Designing a minibinder against a DUF4065 protein

A phenylalanine sits on a loop between two strands of the target, a bacterial DUF4065 domain-containing protein, and a 91-residue minibinder gathers several side chains around its ring.

Target sequence: MVKLKYLLRYFTLKYPYKSELSKARLTKMVYLADWFSAKRDGKQITKIDWYFDHYGPFVTDVYEEAKKDKKLEIKHEWTAFGTPKETIYLKNDDDDDIVYKITRQEQRILDQVINETKFLNWSEFIDYVYNTYPIRTQDRYNFLNLIQLAKNDEE

Starting binder: MTVYLSGVKIYEKDGKLIHDLTFEQGYSLEVSAPESPVFSLEEQASFELDFIGQIIDDVNKKSDSKTPLEALEKIKKALEKYDFEVIIKKN

Predicted complex (target, then binder):
């Protein structure tokens, strides 16, 4: 998925708190990007079919893409509290083709996601995601039609 | 005060995926959720553990609990907000 690759590179490049980019946080950030794009432009940035699973909007596409992309690395570690942690990093930030497929309009959406979430701890971040219209209004265990939901969220 | 995760057992029972989390302070948390109809058990287990682990880390970082049980009650309450079923067990 070409767009997803560059979206992940953008987030790993621009998100200021690199050690916070767990596979779960990054997946939810991609959901927010697609949701914001659906609301603003009537289309998703990615072609992901988002699913409302037990722990919110979820897909494996993000983790699978991070495993395939030669510019990204998945670091497996243990926290000071014994919990496992998988963090996604950009290996090298000086390559001139890192984000070239991201349009300026898409970039503004990705920056909005970063700016609205960068100061949230995990609990606050998950609350933010759960308060989005699709998660607030739809039943769990269903695919989310973000484009249609964005139309329904109009006042 | 903080709690330290020392062991994880993951298994399925009665249509639910169970994470049985053992802490060095002599307690366990049994965290359960329905099996996913879309994703494999392995995928669900991995992402759920990441989610649970970050809740544990948040409670521990505040470090405002007086006892291990109080910290685990905060973790339980935080997980229940997202419809996990959680049982605290003394080992």
């Amino acid at each position: 998925m070409v767009k997803l690759k560059y979206l992940l590179r953008y987030f790993t490049l621009k998100y200021p708190y690199k050690s916070e980019l767990s596979k779960a946080r990054l997946t939810k950030m991609v959901y927010l990007a697609d949701w914001f794009s659906a609301k603003r432009d009537g289309k998703q940035i990615t072609k992901i079919d988002w699913y409302f699973d037990h722990y919110g909007p979820f897909v494996t596409d993000v983790y699978e893409e991070a495993k395939k992309d030669k510019k990204l690395e998945i670091k497996h570690e243990w926290t000071a509290f014994g919990t496992p942690k998988e963090t996604i990093y950009l290996k090298n930030d000086d390559d001139d083709d890192i984000v070239y497929k991201i349009t300026r309009q898409e970039q503004r959406i990705l920056d909005q996601v970063i700016n609205e979430t960068k100061f949230l701890n995990w609990s606050e971040f998950i609350d933010y995601v759960y308060n989005t219209y699709p998660i607030r209004t739809q039943d769990r265990y269903n695919f989310l039609n973000l484009i249609q939901l964005a139309k329904n969220d109009e006042e | 005060m903080t709690v330290y995760l020392s062991g994880v057992k993951i298994y399925e029972k009665d249509g639910k995926l169970i994470h049985d989390l053992t802490f060095e302070q002599g307690y366990s948390l049994e965290v359960s959720a329905p099996e996913s109809p879309v994703f494999s058990l392995e995928e669900q287990a991995s992402f759920e553990l990441d989610f649970i682990g970050q809740i544990i880390d948040d409670v521990n970082k505040k470090s405002d609990s007086k006892t291990p049980l109080e910290a685990l009650e905060k973790i339980k309450k935080a997980l229940e907000k997202y419809d996990f079923e959680v049982i605290i067990k003394k080992n």

That ring is the target's F81. The binder's first helix runs from there past the target's T83, W122 and K23, while its loops meet the target's Y51 and H54. Each step mutates the best design so far, called the reference, and is compared with it. However plausible they look, all structures and binding effects here are computed predictions, and none is measured.

Step 1. D57L replaces an aspartate in the binder's first helix that rests against the target's T79, F81 and T83 and hydrogen-bonds to T83. The design ranks lower. Leucine touches only F81, probably because a hydrocarbon side chain is a poor partner for the threonine hydroxyls.

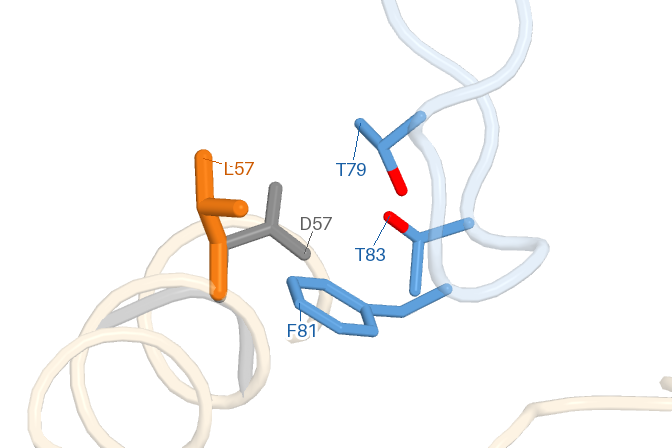
Binder mutation D57L near the target's T79, F81 and T83, with the old side chain gray, the new one orange and target residues blue. The close-ups each come from a single predicted structure, whose polar contacts are dashed; the description keeps to bonds found in a majority of the models.

Step 2. A33S alters a binder strand residue lying against the target's H54. The ranking holds level, and the reference stays. Serine keeps the contact, so either small side chain seems to fit.

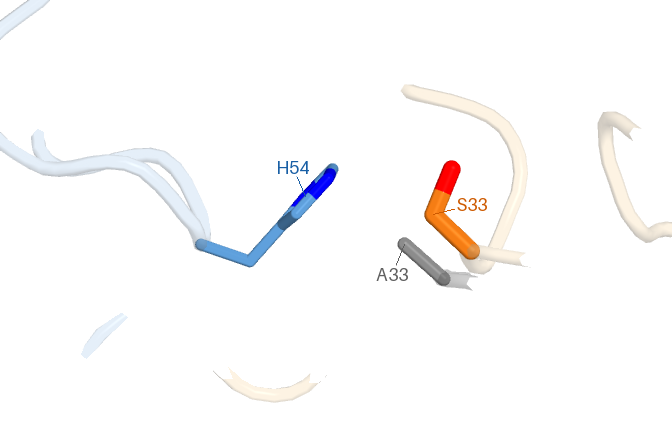
Binder mutation A33S beside the target's H54.

Step 3. S46Q and D83L come together. The binder's helical S46 hydrogen-bonds to the target's K23, and its loop residue D83 makes a backbone hydrogen bond to the target's H54 and a salt bridge with R140. The modelled interface deteriorates sharply. The binder can no longer be placed reliably. Leucine cannot form the salt bridge, but neither mutation can be blamed individually.

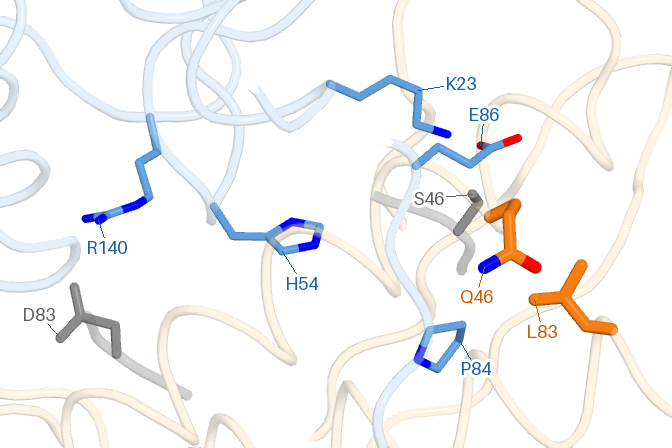
Binder mutations S46Q and D83L with the target's K23, H54 and R140.

Step 4. Y4L changes a binder loop residue that covers the target's A80, F81 and G82. The design ranks about the same and is set aside. Leucine reaches only F81, suggesting that tyrosine's wider coverage adds little.

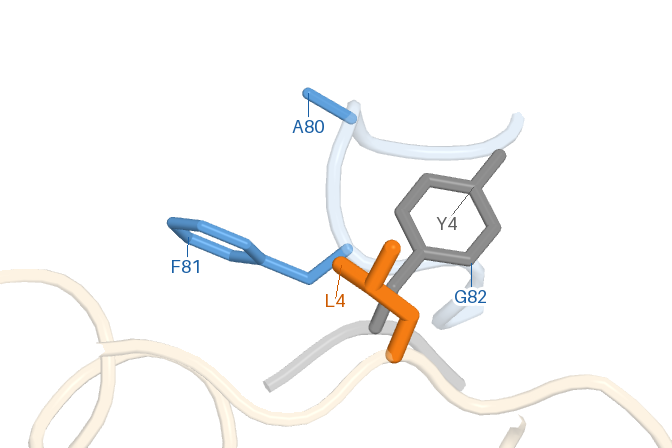
Binder mutation Y4L at the target's A80, F81 and G82.

Step 5. E43Q removes a charge from the binder's first helix, where glutamate touches the target's T60 and lies near its similarly charged E64. The modelled interface is essentially unchanged, so glutamate stays. Glutamine still meets T60, and any repulsion it relieves appears minor.

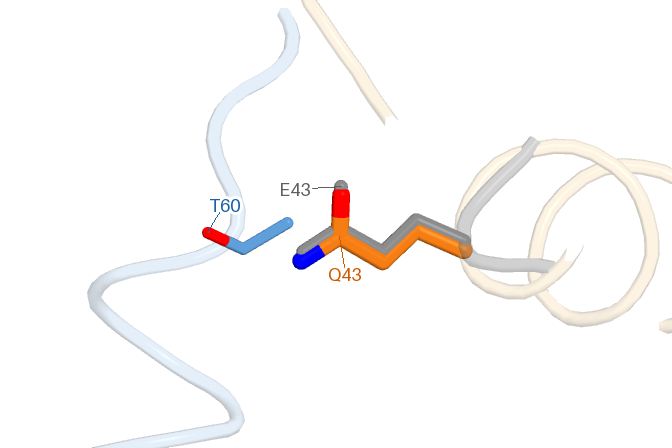
Binder mutation E43Q next to the target's T60.

Step 6. L5K is paired with D57N. The binder's L5 bonds backbone to backbone with the target's F81 and lies against G82 and T83, while binder D57 hydrogen-bonds to that same threonine. Together they rank lower. Lysine keeps leucine's contacts and adds a bond to the target's G82 backbone, whereas asparagine loses the T83 bond. That loss echoes step 1, although the pairing leaves the cause open.

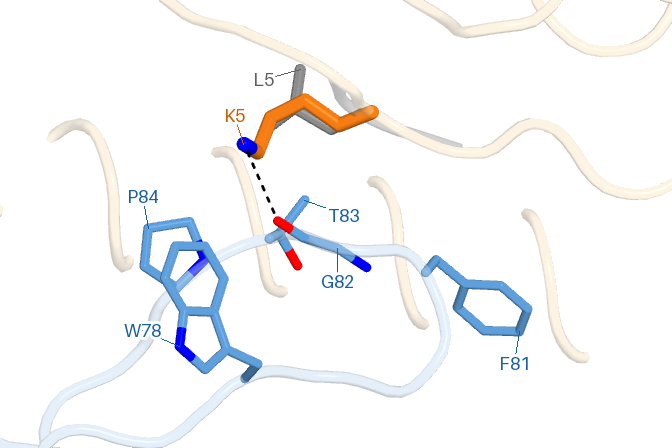
Binder mutation L5K along the target's F81, G82 and T83.

Step 7. D58N neutralizes a first-helix aspartate of the binder that touches the target's N121 and W122 and hydrogen-bonds to the W122 and S123 backbone and the S123 hydroxyl. The modelled interface deteriorates. Asparagine merely grazes S123. These target residues begin a helix, where free backbone NH groups tend to favor a carboxylate, so the charge probably matters.

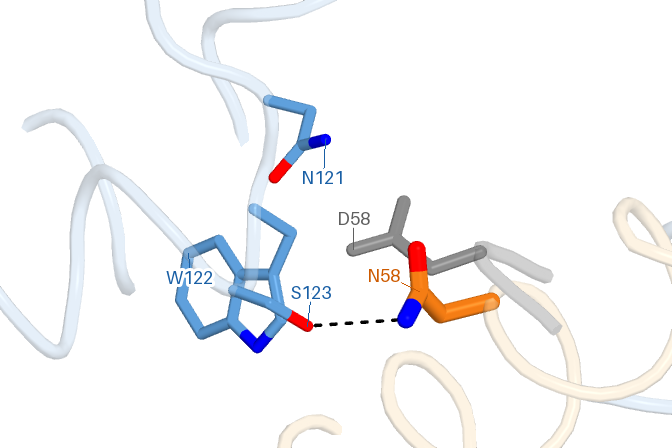
Binder mutation D58N at the target's N121, W122 and S123.

Step 8. F51V and N60S both shorten side chains in the binder's first helix. F51 nestles among the target's Y55, W122 and I126, and N60 touches the target's F81. This variant ranks below the reference. Serine maintains its contact, but valine only brushes the target's A24 and W122. An underfilled hydrophobic patch is the likelier cause, though neither mutation is tested alone.

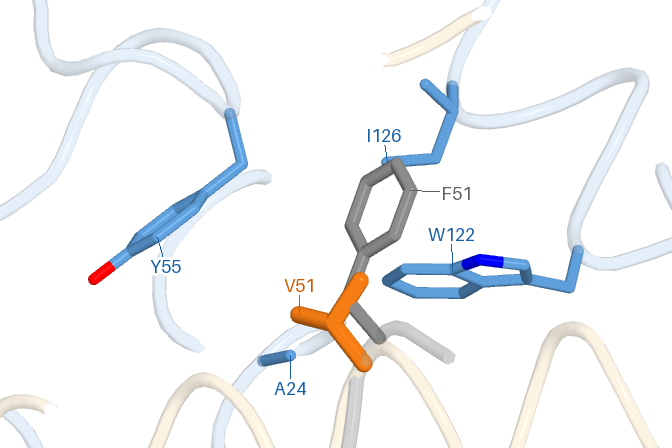
Binder mutation F51V among the target's A24, Y55, W122 and I126.

Step 9. V38I enlarges a binder loop residue resting on the target's Y51 and F143. The ranking barely moves, and valine is retained. Isoleucine meets the same rings, which seem to accept either branched hydrophobic residue.

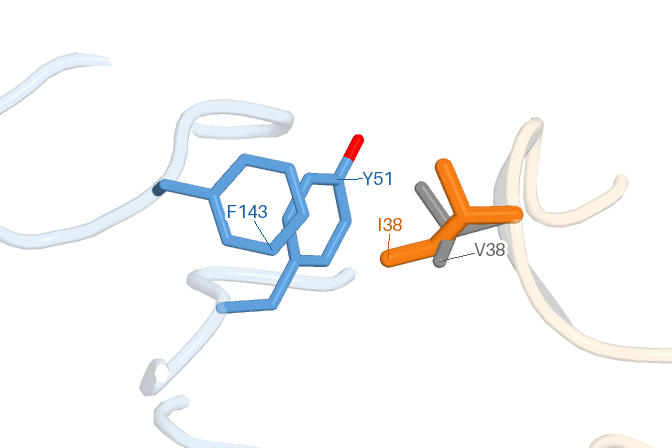
Binder mutation V38I against the target's Y51 and F143.

Step 10. S36K replaces a binder loop serine that hydrogen-bonds to the target's D53. The design ranks lower. Despite its complementary charge, lysine finds no lasting contact with the target. A short hydroxyl probably suits the spacing better than a long, flexible amine.

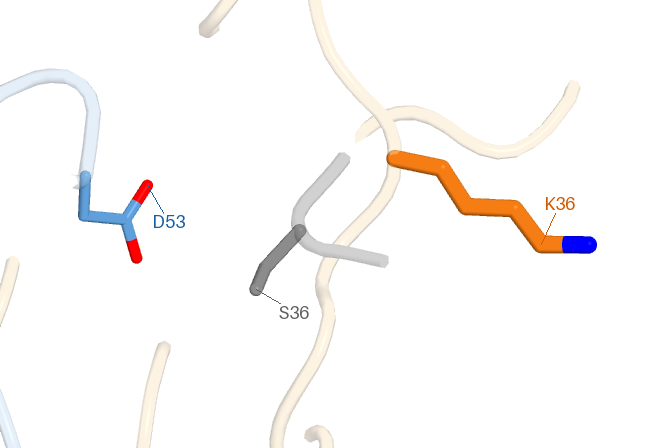
Binder mutation S36K near the target's D53.

Step 11. D57S puts a smaller polar residue in place of the binder aspartate that meets the target's T79, F81 and T83. The modelled interface deteriorates. Serine hardly reaches any of them and loses the T83 hydrogen bond. Polarity alone seems insufficient without aspartate's reach and charge.

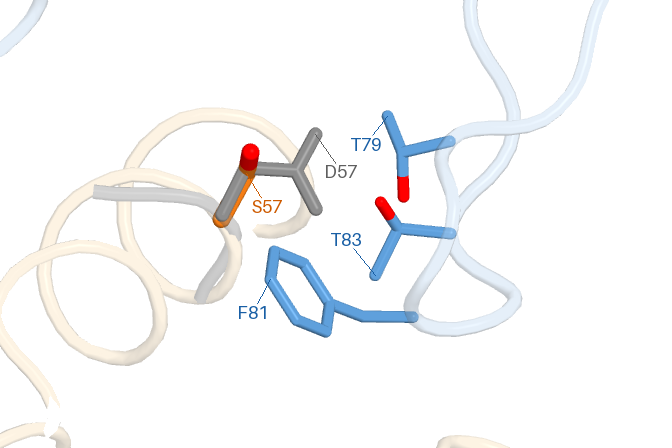
Binder mutation D57S facing the target's T79, F81 and T83.

Step 12. G53S adds a side chain to the binder's first helix, where glycine scarcely touches the target's T83. The design ranks higher and becomes the reference. Serine sits against T83, plausibly filling a small gap, and may also steady the helix, since glycine is unusually flexible.

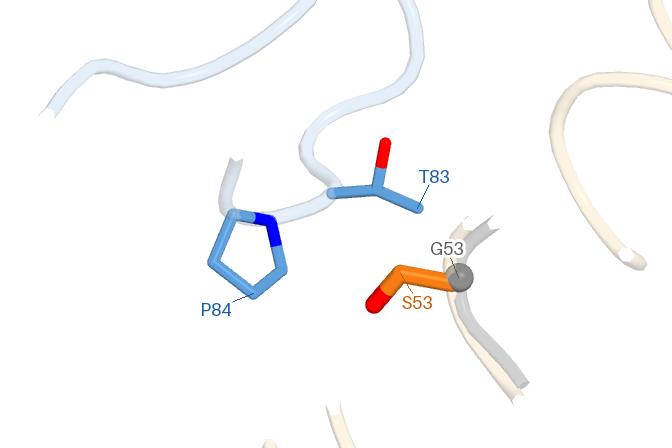
Binder mutation G53S beside the target's T83 and P84.

Step 13. F47Y adds a hydroxyl to a first-helix ring of the binder that contacts the target's K23, F58 and Y63. The result is level with the reference, which stays. Tyrosine keeps K23 and F58 and trades Y63 for Y55, so either aromatic residue appears to serve.

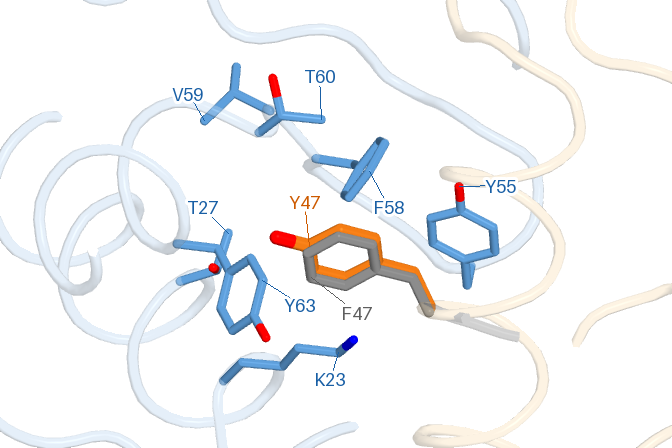
Binder mutation F47Y among the target's K23, Y55, F58 and Y63.

Step 14. D58P accompanies F84E. The binder's D58 touches the target's W122 and hydrogen-bonds to S123, while its loop residue F84 lies on the target's H54 and bonds to it through the backbone. The pair ranks far lower. Glutamate hydrogen-bonds to H54, but proline has no stable target contact, and the binder's T2 and Y4 leave the target's F81. Losing the carboxylate and straining the helix with proline could explain this, though F84E may contribute.

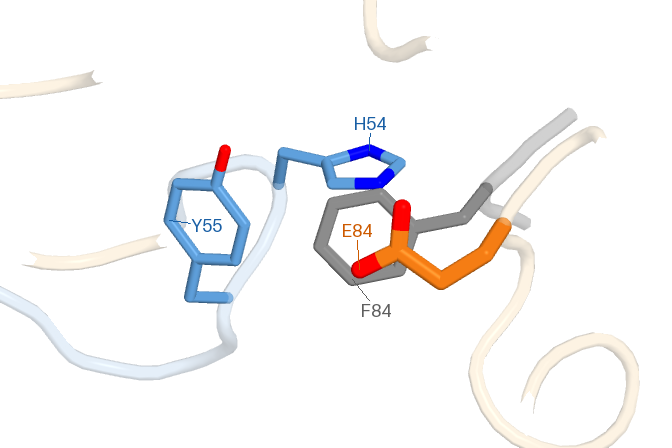
Binder mutation F84E near the target's H54 and Y55.

Step 15. L5V and Q54N trim two binder side chains. L5 runs along the target's F81, G82 and T83, while the helical Q54 hydrogen-bonds to the target's S22 and touches W122. The modelled interface neither improves nor deteriorates appreciably, and both are dropped. Valine loses T83 but keeps the backbone bond to F81, and asparagine loses S22 but keeps W122. The lost contacts seem dispensable.

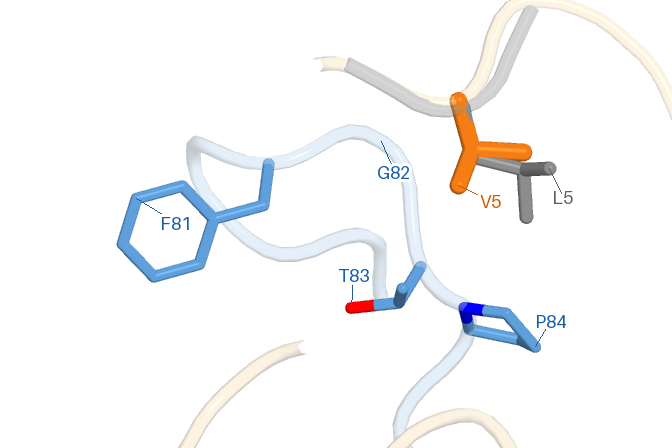
Binder mutation L5V along the target's F81, G82 and T83.

Step 16. D50E is combined with S65A. The binder's helical D50 touches the target's K23 and hydrogen-bonds to the A24 backbone, while its loop residue S65 has no regular target contact. The modelled interface improves, and both mutations enter the reference. Glutamate forms a salt bridge with the target's K23, hydrogen-bonds to S22 and the backbone of K23, A24 and E86, and touches K85. Alanine stays clear of the target. Glutamate's extra reach is the likely explanation, although this step does not isolate it.

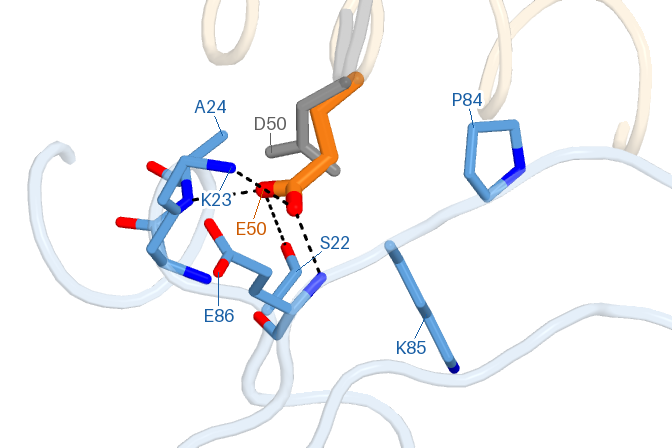
Binder mutation D50E among the target's S22, K23, A24, K85 and E86.

Step 17. F47Q and D57Q place two glutamines in the binder's first helix. F47 now contacts the target's K23, A24, F58 and Y63, and D57 hydrogen-bonds to the target's T79 and T83. The design ranks lower. Binder Q47 touches only the target's Y55 and F58, while Q57 keeps the T83 bond but loses the one to T79. Losing either the ring or the charge could be responsible.

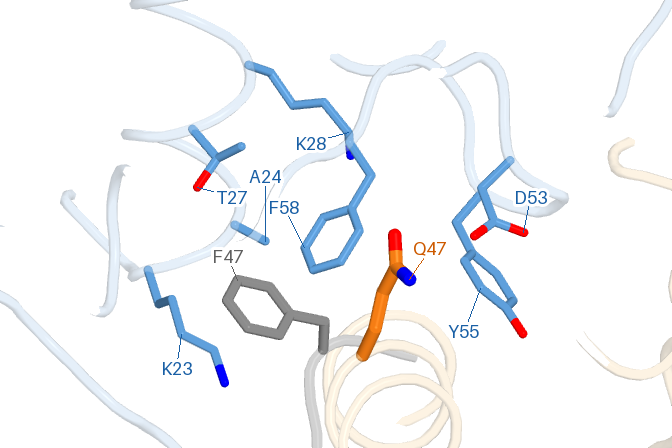
Binder mutation F47Q near the target's K23, A24, Y55 and F58.

Step 18. E50D and S53A act on the binder glutamate bonded around the target's S22, K23, A24 and E86, and on the binder serine against the target's T83. The modelled interface deteriorates greatly. Alanine still touches T83 and adds the target's P84, but aspartate retains only the K23 contact and the A24 backbone bond. The shrunken network fits step 16, though losing serine's hydroxyl may share the blame.

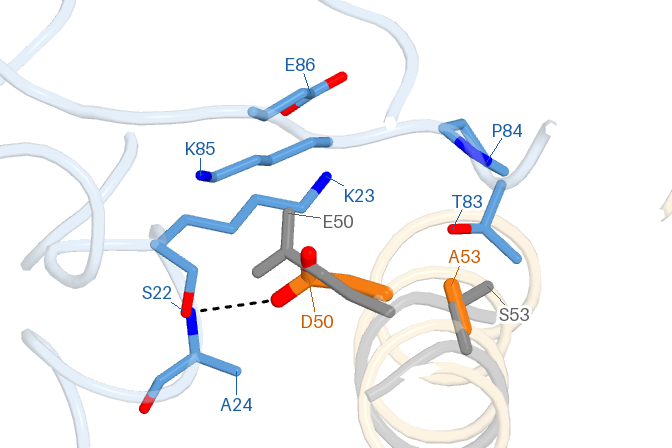
Binder mutations E50D and S53A with the target's S22, K23, A24, T83 and E86.

The best design is the reference from step 16, carrying D50E, G53S and S65A. It ranks far higher than the start, and its interface is predicted with confidence.

Final binder: MTVYLSGVKIYEKDGKLIHDLTFEQGYSLEVSAPESPVFSLEEQASFELEFISQIIDDVNKKSDAKTPLEALEKIKKALEKYDFEVIIKKN

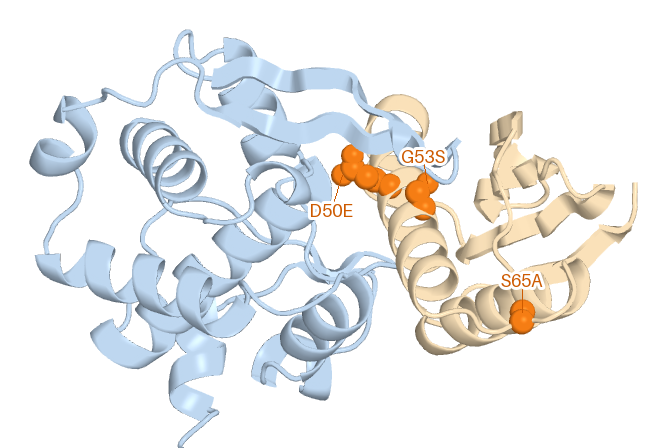
The final complex, with the target pale blue, the binder pale orange and side chains that differ from the start shown as orange spheres.

Against this target, the predictions favor a helix with well-placed carboxylates. Binder position 57 prefers aspartate facing the target's T79 and T83, and position 58 prefers aspartate at the helix beginning with the target's W122 and S123. At binder position 50, the longer glutamate appears best suited to the target's S22, K23 and A24. Binder position 53 does better with serine than glycine against the target's T83.

On evidence partly from paired mutations, the predictions also favor aromatic rings at binder positions 47 and 51, against the target's F58 and W122 respectively, and keeping the binder's D83 opposite the target's R140. Binder position 36 prefers serine to lysine beside the target's D53, while positions 4, 33, 38 and 43 tolerate the modest substitutions tried. The changes to avoid are those that neutralize or shorten the key carboxylates, put proline in the binding helix, or strip its aromatic rings.